# Mutations in a minibinder against a bacterial flavin-dependent dehydrogenase

The target was a bacterial flavin-dependent dehydrogenase, or possibly one domain of it.

Target sequence: MINKEIIIVGGGPAGAACAWTLKQKGITPLVLDKYSFPRPKVCAGWITPAVFKLLELRGDDYPYTVSQFDRINFHLFGLKIPVPTRQYAVRRYEFDAWLICRAGVPVNTYCVRNIIRKNGFYIIDDQYQCKYLIGAGGTHCPVYKTFFTQTRPRPPKSLIVAVEKEYPYDISHHQCHLWFFDHGLPGYAWYLPKGNNWLNIGIGAKFHTLKQRGQNIMDQWRHFTMDLQKKGFIRENPPIPKGHNYYFQHGPEKYRQDNAFIIGDAAGLSTLDMGEGIHGAVLSGIRVADAIVDNKPFVLPHPPRFSLPKILLPH

Starting 66-residue minibinder: MSREDETDEEYLERLLRKHNLPFYRRGRVYIYRDEDGDVLVYTPDGIIEEYDPDDPEDRELYERFR

The two are predicted to dock like this:
């Protein structure tokens, strides 16, 4: 059985930030992810400047393409509102792999199935043992499922449903576009051109409101992609989307039970207005590492609740 | 029947067939493999999720699909 002081379940932005912070403090965790890196991740890949600041990314430290936008075109009730704002986009495929590589810690490709707590330790599938267990496995994190469903249930009203596709495309429109409430969608749609002729398109909505309106996400995808074709943003039939569901911030802020922790989407830290998960993922990863090393309570007293102030206001 | 009268399930199935992607349908529930090789589950509530091998209902669908 492999013994580690700290095991992190999940190597996405939350787990990578945690591993990176622990390593800077002289502690080397083991990261377990069900996929080897690089791997795809269903995400728009929208990065705010605040996320780069949290990650301490300076100058040209990041070697892959960062698509920069100096404005976002907001479409609201038929009006196009261009908003000057500095925003970035990355491909999660490269970004997640780079973040975990930068952490400089062991990463094992392993799908965690069963976790038990015994004699103050966590035993994972009779193969791993640790004193501290960090759940960074997203919405379906096994650490959340095992230890947190009773003490931190997820409210149905906080569920976000999203479908999106990132694919190679000969892009003729190079600006970022957001469409709000089109076809009665209780959410928004995006067109996010990226470097090297990659395109990300998608829609996301509050599930509770979508269901109350008698709507379905695939019908909304059909309407959105037809609109894109009519407007000349895409020329051919859209690809089959991937689904991704997650929870925005809600309920009691209990993210620790004994020496088990949840961070990122496992803890449901997406912003209330735009469903942004990466900021909360990175922040919670840093803060859980600090809490363990400094023997302090794990507190997220100011997780970002809203994205729009950071988008709409000058930096 | 026009495409505007198409149910959401009929639309999903049309897209899957158009892209020549394998799927299995049980009632209004679909399990399918996308272009990237990922296995996805569509429910009548309009939720698309990744296949979860720890969910008994997903495992039952997968045994019929594979």
């Amino acid at each position: 059985m492999i013994n580690k002081e700290i095991i992190i379940v999940g190597g996405g932005p939350a787990g990578a930030a945690c591993a990176w912070t622990l390593k800077q403090k002289g502690i080397t965790p083991l990261v377990l992810d069900k996929y080897s890196f690089p791997r795809p991740k269903v995400c728009a890949g929208w990065i705010t400047p605040a996320v780069f600041k949290l990650l301490e990314l300076r100058g040209d430290d990041y070697p892959y393409t960062v698509s920069q936008f100096d404005r976002i075109n907001f479409h609201l009730f038929g009006l196009k509102i261009p908003v000057p704002t500095r925003q970035y986009a990355v491909r999660r495929y490269e970004f997640d792999a780079w973040l975990i590589c930068r952490a400089g810690v062991p990463v094992n490709t392993y799908c965690v199935r069963n976790i038990i707590r015994k004699n103050g330790f966590y035993i994972i599938d009779d193969q791993y043992q640790c004193k501290y267990l960090i759940g960074a496995g997203g919405t379906h994190c096994p650490v959340y499922k095992t230890f947190f469903t009773q003490t931190r249930p997820r409210p149905p009203k906080s569920l976000i449903v999203a479908v999106e596709k990132e694919y190679p495309y000969d892009i003729s429109h190079h600006q970022c576009h957001l469409w709000f409430f089109d076809h009665g969608l209780p959410g928004y749609a995006w067109y996010l051109p990226k470097g090297n002729n990659w395109l990300n398109i998608g829609i996301g909505a509050k599930f509770h409101t979508l269901k109350q309106r008698g709507q379905n996400i695939m019908d909304q995808w059909r309407h959105f992609t037809m609109d894109l074709q009519k407007k000349g943003f895409i020329r051919e039939n859209p690809p089959i989307p991937k689904g991704h569901n997650y929870y925005f911030q809600h309920g009691p802020e209990k993210y620790r039970q004994d020496n088990a922790f949840i961070i990122g989407d496992a803890a449901g830290l997406s912003t209330l207005d735009m469903g942004e998960g990466i900021h909360g993922a990175v922040l919670s990863g840093i803060r859980v590492a600090d809490a363990i090393v400094d023997n302090k309570p794990f507190v997220l007293p100011h997780p970002p609740r809203f994205s729009l102030p950071k988008i709409l206001l000058p930096h | 029947m026009s495409r505007e009268d198409e149910t959401d399930e009929e639309y999903l199935e049309r897209l899957l067939r158009k892209h020549n992607l394998p799927f299995y349908r049980r009632g209004r529930v679909y399990i399918y493999r996308d272009e990237d090789g990922d296995v996805l589950v569509y429910t009548p509530d309009g939720i698309i999720e990744e296949y979860d091998p720890d969910d008994p209902e997903d495992r039952e669908l997968y045994e019929r699909f594979r």

The target site combined helical residues (F207, K211, M218, D219, W221, R222), strand residues (V161, V163, K165, K242–N245) and loops (R113, N216, N237–P241). No binding was measured; every structure and outcome here is a prediction. Each variant was made from the running best and compared with it.

## Helix 1 and the middle strands

The binder was first altered by D8E and L12Y, which loosened its predicted grip. In helix 1, D8 had packed against target N216 and D219 and hydrogen-bonded to the D219 backbone, while L12 grazed M218. The variant could not be placed reliably on the target. Both side chains grew, so crowding was plausible, but this pair did not separate their effects.

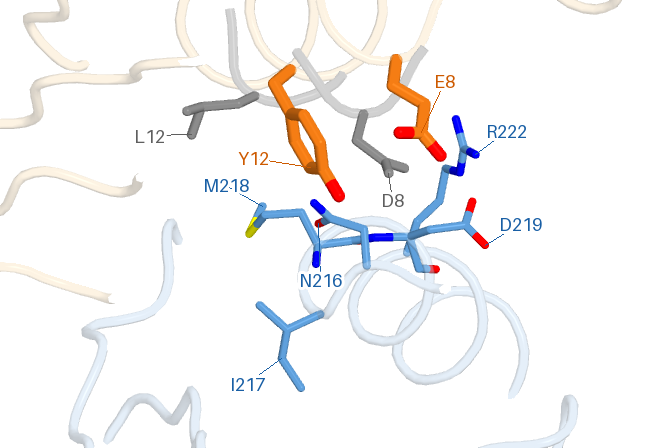
D8E and L12Y laid onto the earlier design's pose near target N216, M218 and D219, with old side chains gray, new ones orange and target residues blue. Each close-up shows one of several predicted models, with close polar atoms joined by dashes; the description keeps to bonds found in a majority of the models.

The L40V variant was predicted to bind less well and was dropped. L40, in strand 3, had only brushed target P241 and K242, yet valine left the binding mode uncertain. A shorter side chain may have underfilled this part of the interface.

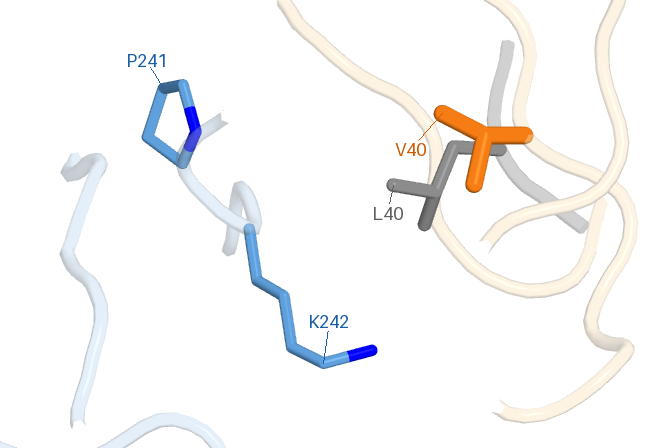
L40V beside target P241 and K242.

The outcome of Y11R was a predicted loss of binding. Y11, in helix 1, had rested against target M218 and R222, and no dependable arrangement emerged with arginine. The mutation probably sacrificed aromatic packing while bringing a positive charge near R222.

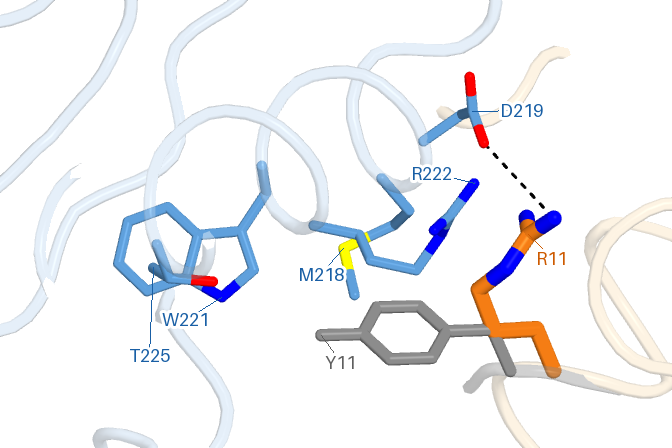
Y11R near target M218, W221 and R222.

In the computational screen, Y32H was predicted to weaken binding greatly. The strand 2 tyrosine had lain against target I240, whereas the variant had no well-defined position. The smaller, more polar histidine was presumably a poorer cover for isoleucine.

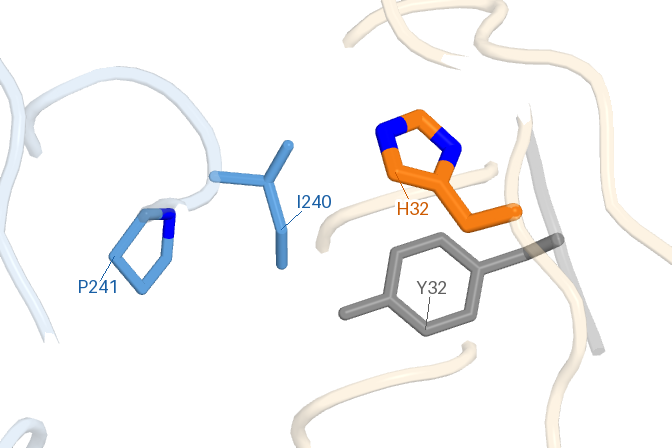
Y32H beside target I240 and P241.

Grafting E35Y onto the running best sharply loosened its modelled grip. E35, in a binder loop, had formed a salt bridge with target K165. Tyrosine could not supply that charge, which may explain why no credible complex was obtained. The starting design remained the running best.

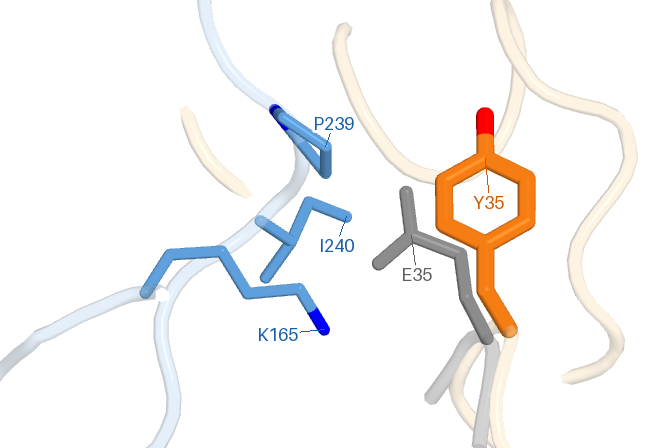
E35Y near target K165, P239 and I240.

## Helix 1, strand 4 and the following loop

The binder was next altered by Y11F and D54L, and its predicted grip tightened. F11 retained the contacts with target M218 and R222 and added W221, a largely nonpolar setting that may suit a ring without a hydroxyl. In the loop after strand 4, L54 exchanged a salt bridge with target R113 for packing against R113 and P142. Neither mutation could be credited alone, and both were carried forward.

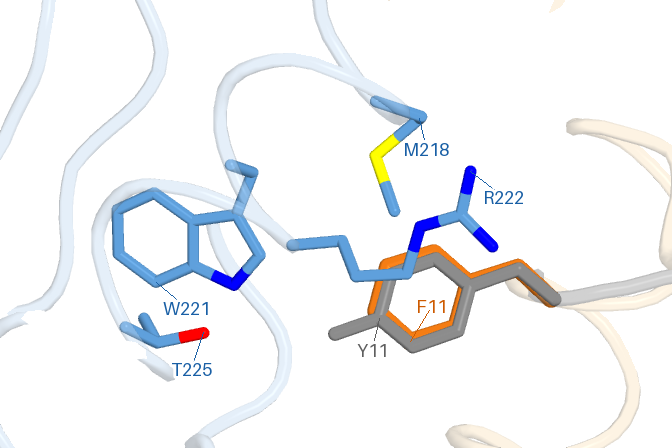
Y11F among target M218, W221, R222 and T225.

The G46L variant was computed to bind far less well and was discarded. G46, in strand 4, had lightly touched target N216 and I217, and leucine gave no trustworthy placement. There may have been no room for a side chain, or the binder's backbone may have needed glycine's flexibility.

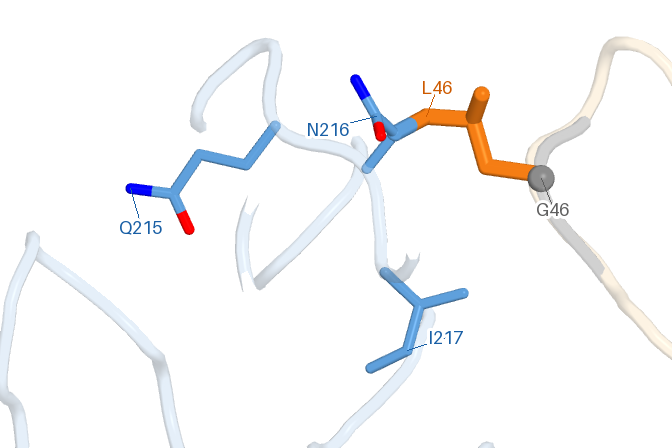
G46L next to target Q215, N216 and I217.

The outcome of I48F with E50N was a large predicted loss of binding. In strand 4 of the running best, I48 packed against target V163, M218 and G243 and made a backbone hydrogen bond to N245. E50 packed against and hydrogen-bonded to target Y35. The variant's position was unresolved, and either an oversized ring at 48 or the shorter, neutral asparagine at 50 could have been responsible.

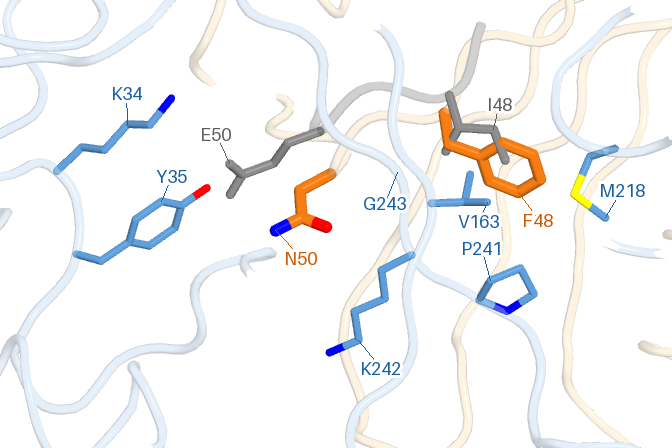
I48F and E50N with target K34, Y35, V163, M218 and G243.

I47M was predicted to leave binding essentially unchanged. In strand 4, methionine kept the isoleucine's contact with target F207 and also reached V161. Elsewhere, binder R59 no longer lay close to the like-charged target R113. These apparent advantages brought no clear gain, suggesting that either nonpolar side chain sufficed, and I47 was retained.

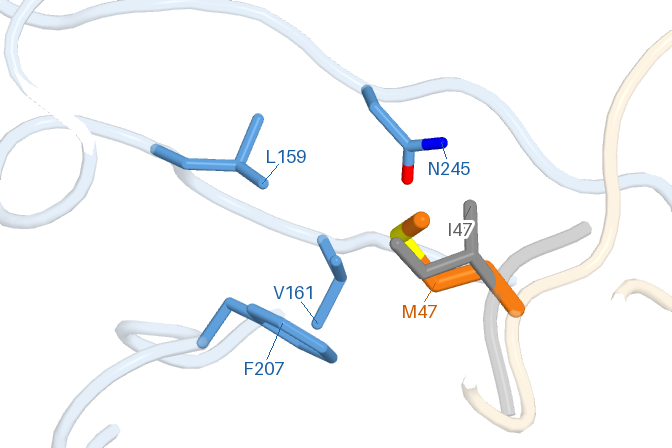
I47M near target L159, V161 and F207.

## The surface around target M218 and K242

Introducing F11E into the running best loosened its computed grip. Phenylalanine had packed against target M218, W221 and R222, but glutamate only skimmed R222, without forming a salt bridge. Binder L21 also lost contact with target I240. Together with Y11R, this suggested that position 11 needed an aromatic surface more than a charge of either sign.

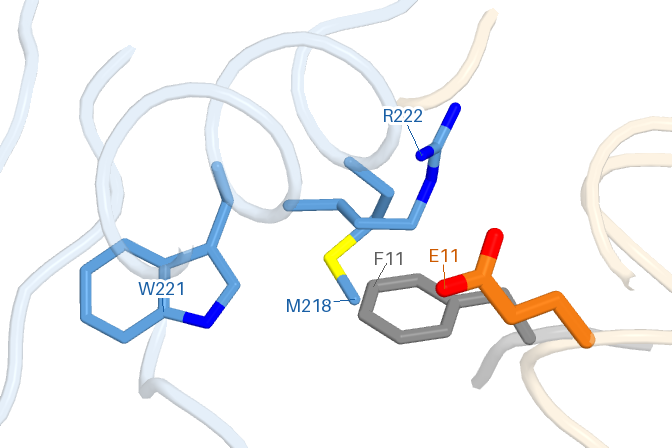
F11E facing target M218, W221 and R222.

The binder was then altered by D8E alone, and its predicted grip stayed about the same. Glutamate lost the hydrogen bond to target N216 but packed against N216 and D219, still holding a negative charge near the latter. The salt bridge from binder D52 to target K145 disappeared, and the mutation was not kept. Its neutrality pointed to L12Y as the likelier cause of the first variant's loss, although the backgrounds differed.

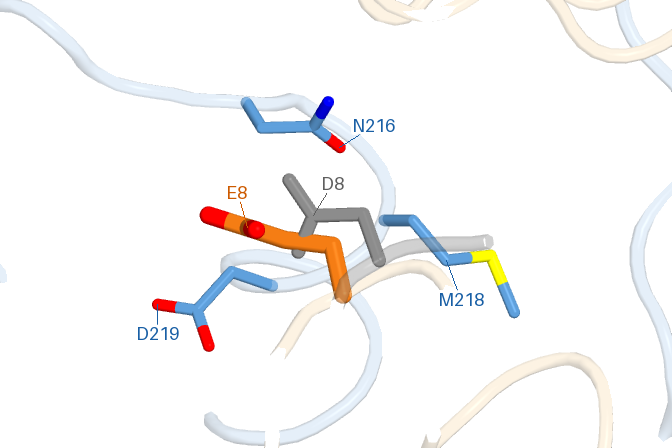
D8E near target N216, M218 and D219.

The variant combining L21M and I48Y was predicted to bind much worse and was set aside. L21, in a binder loop, had contacted target I240, while I48 had nestled against V163, M218 and G243. No convincing binding mode remained. Both variants with a ring at 48 had thus fared badly, consistent with limited space there, but each carried a second mutation that could have contributed.

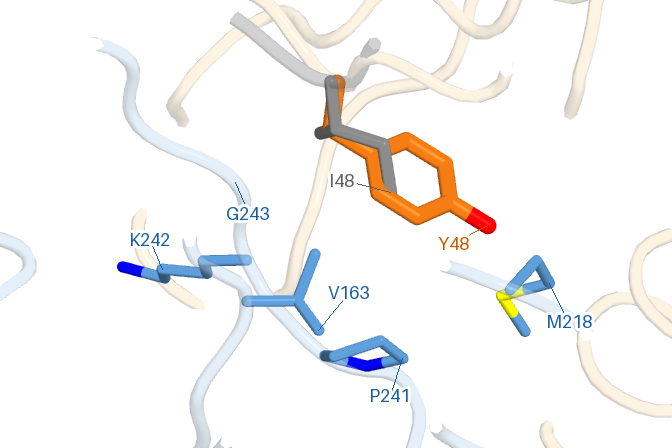
I48Y among target V163, M218, K242 and G243.

The outcome of L40F was a predicted gain in binding, and it was carried forward. Like leucine, the strand 3 phenylalanine packed against target K242. Elsewhere, target R222 gained a backbone hydrogen bond from binder E6 and a salt bridge with binder D8, and binder I47 reached target V161. A broader surface against the lysine's aliphatic stem may have seated the binder better, which would also fit the loss with valine.

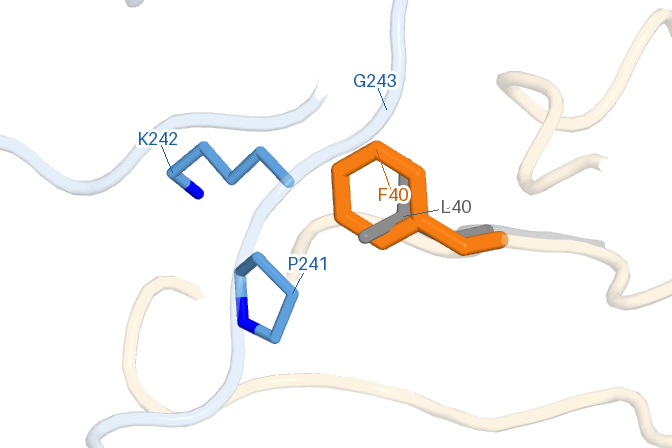
L40F beside target P241, K242 and G243.

In the calculations, D8A strengthened binding and joined the running best. Alanine gave up the hydrogen bond to target N216 and the salt bridge with R222, but still packed against N216 and hydrogen-bonded to D219 through its backbone. Binder E6 now formed a salt bridge with R222. The likely benefit was removal of the negative charge beside target D219, a repulsion that D8E had preserved.

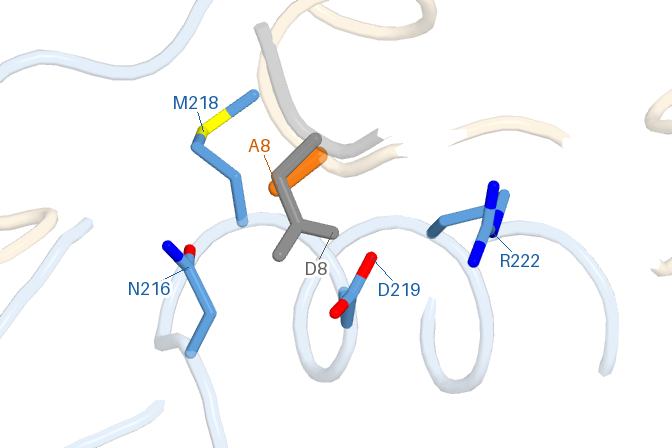
D8A near target N216, M218, D219 and R222.

## The assembled interface

The best design overall carried D8A, Y11F, L40F and D54L. It was predicted to bind far better than the starting design, and its interface was modelled with confidence.

Final sequence: MSREDETAEEFLERLLRKHNLPFYRRGRVYIYRDEDGDVFVYTPDGIIEEYDPLDPEDRELYERFR

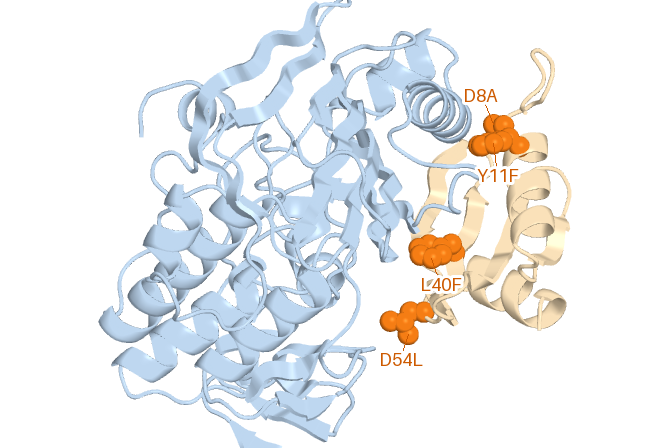
The final complex, with the target pale blue, the binder pale orange and side chains that differ from the start shown as orange spheres.

The predictions favored nonpolar coverage of target M218, W221 and I240. Binder position 11 suited an aromatic ring, with phenylalanine in the best design, supported by L12, L15, L16, L21 and Y32. Position 40 favored phenylalanine against target K242, and position 47 accepted isoleucine or methionine against F207. Position 8 favored a small, neutral side chain beside target D219. Leucine at 54 lay against target R113, although its separate contribution was unknown.

Around this core, the models placed acidic binder residues opposite basic target residues: E6 with R222, E35 and D36 with K165, D34, D36 and D38 with K242, D45 with K211, and D52 with K145. Of these, only E35 was mutated, and the result favored keeping its charge.

The predictions argued against a charge at binder position 11, histidine at 32, a smaller side chain at 40 and bulk in place of G46. More tentatively, because they were tested only in pairs, they also disfavored aromatic rings at 12 and 48.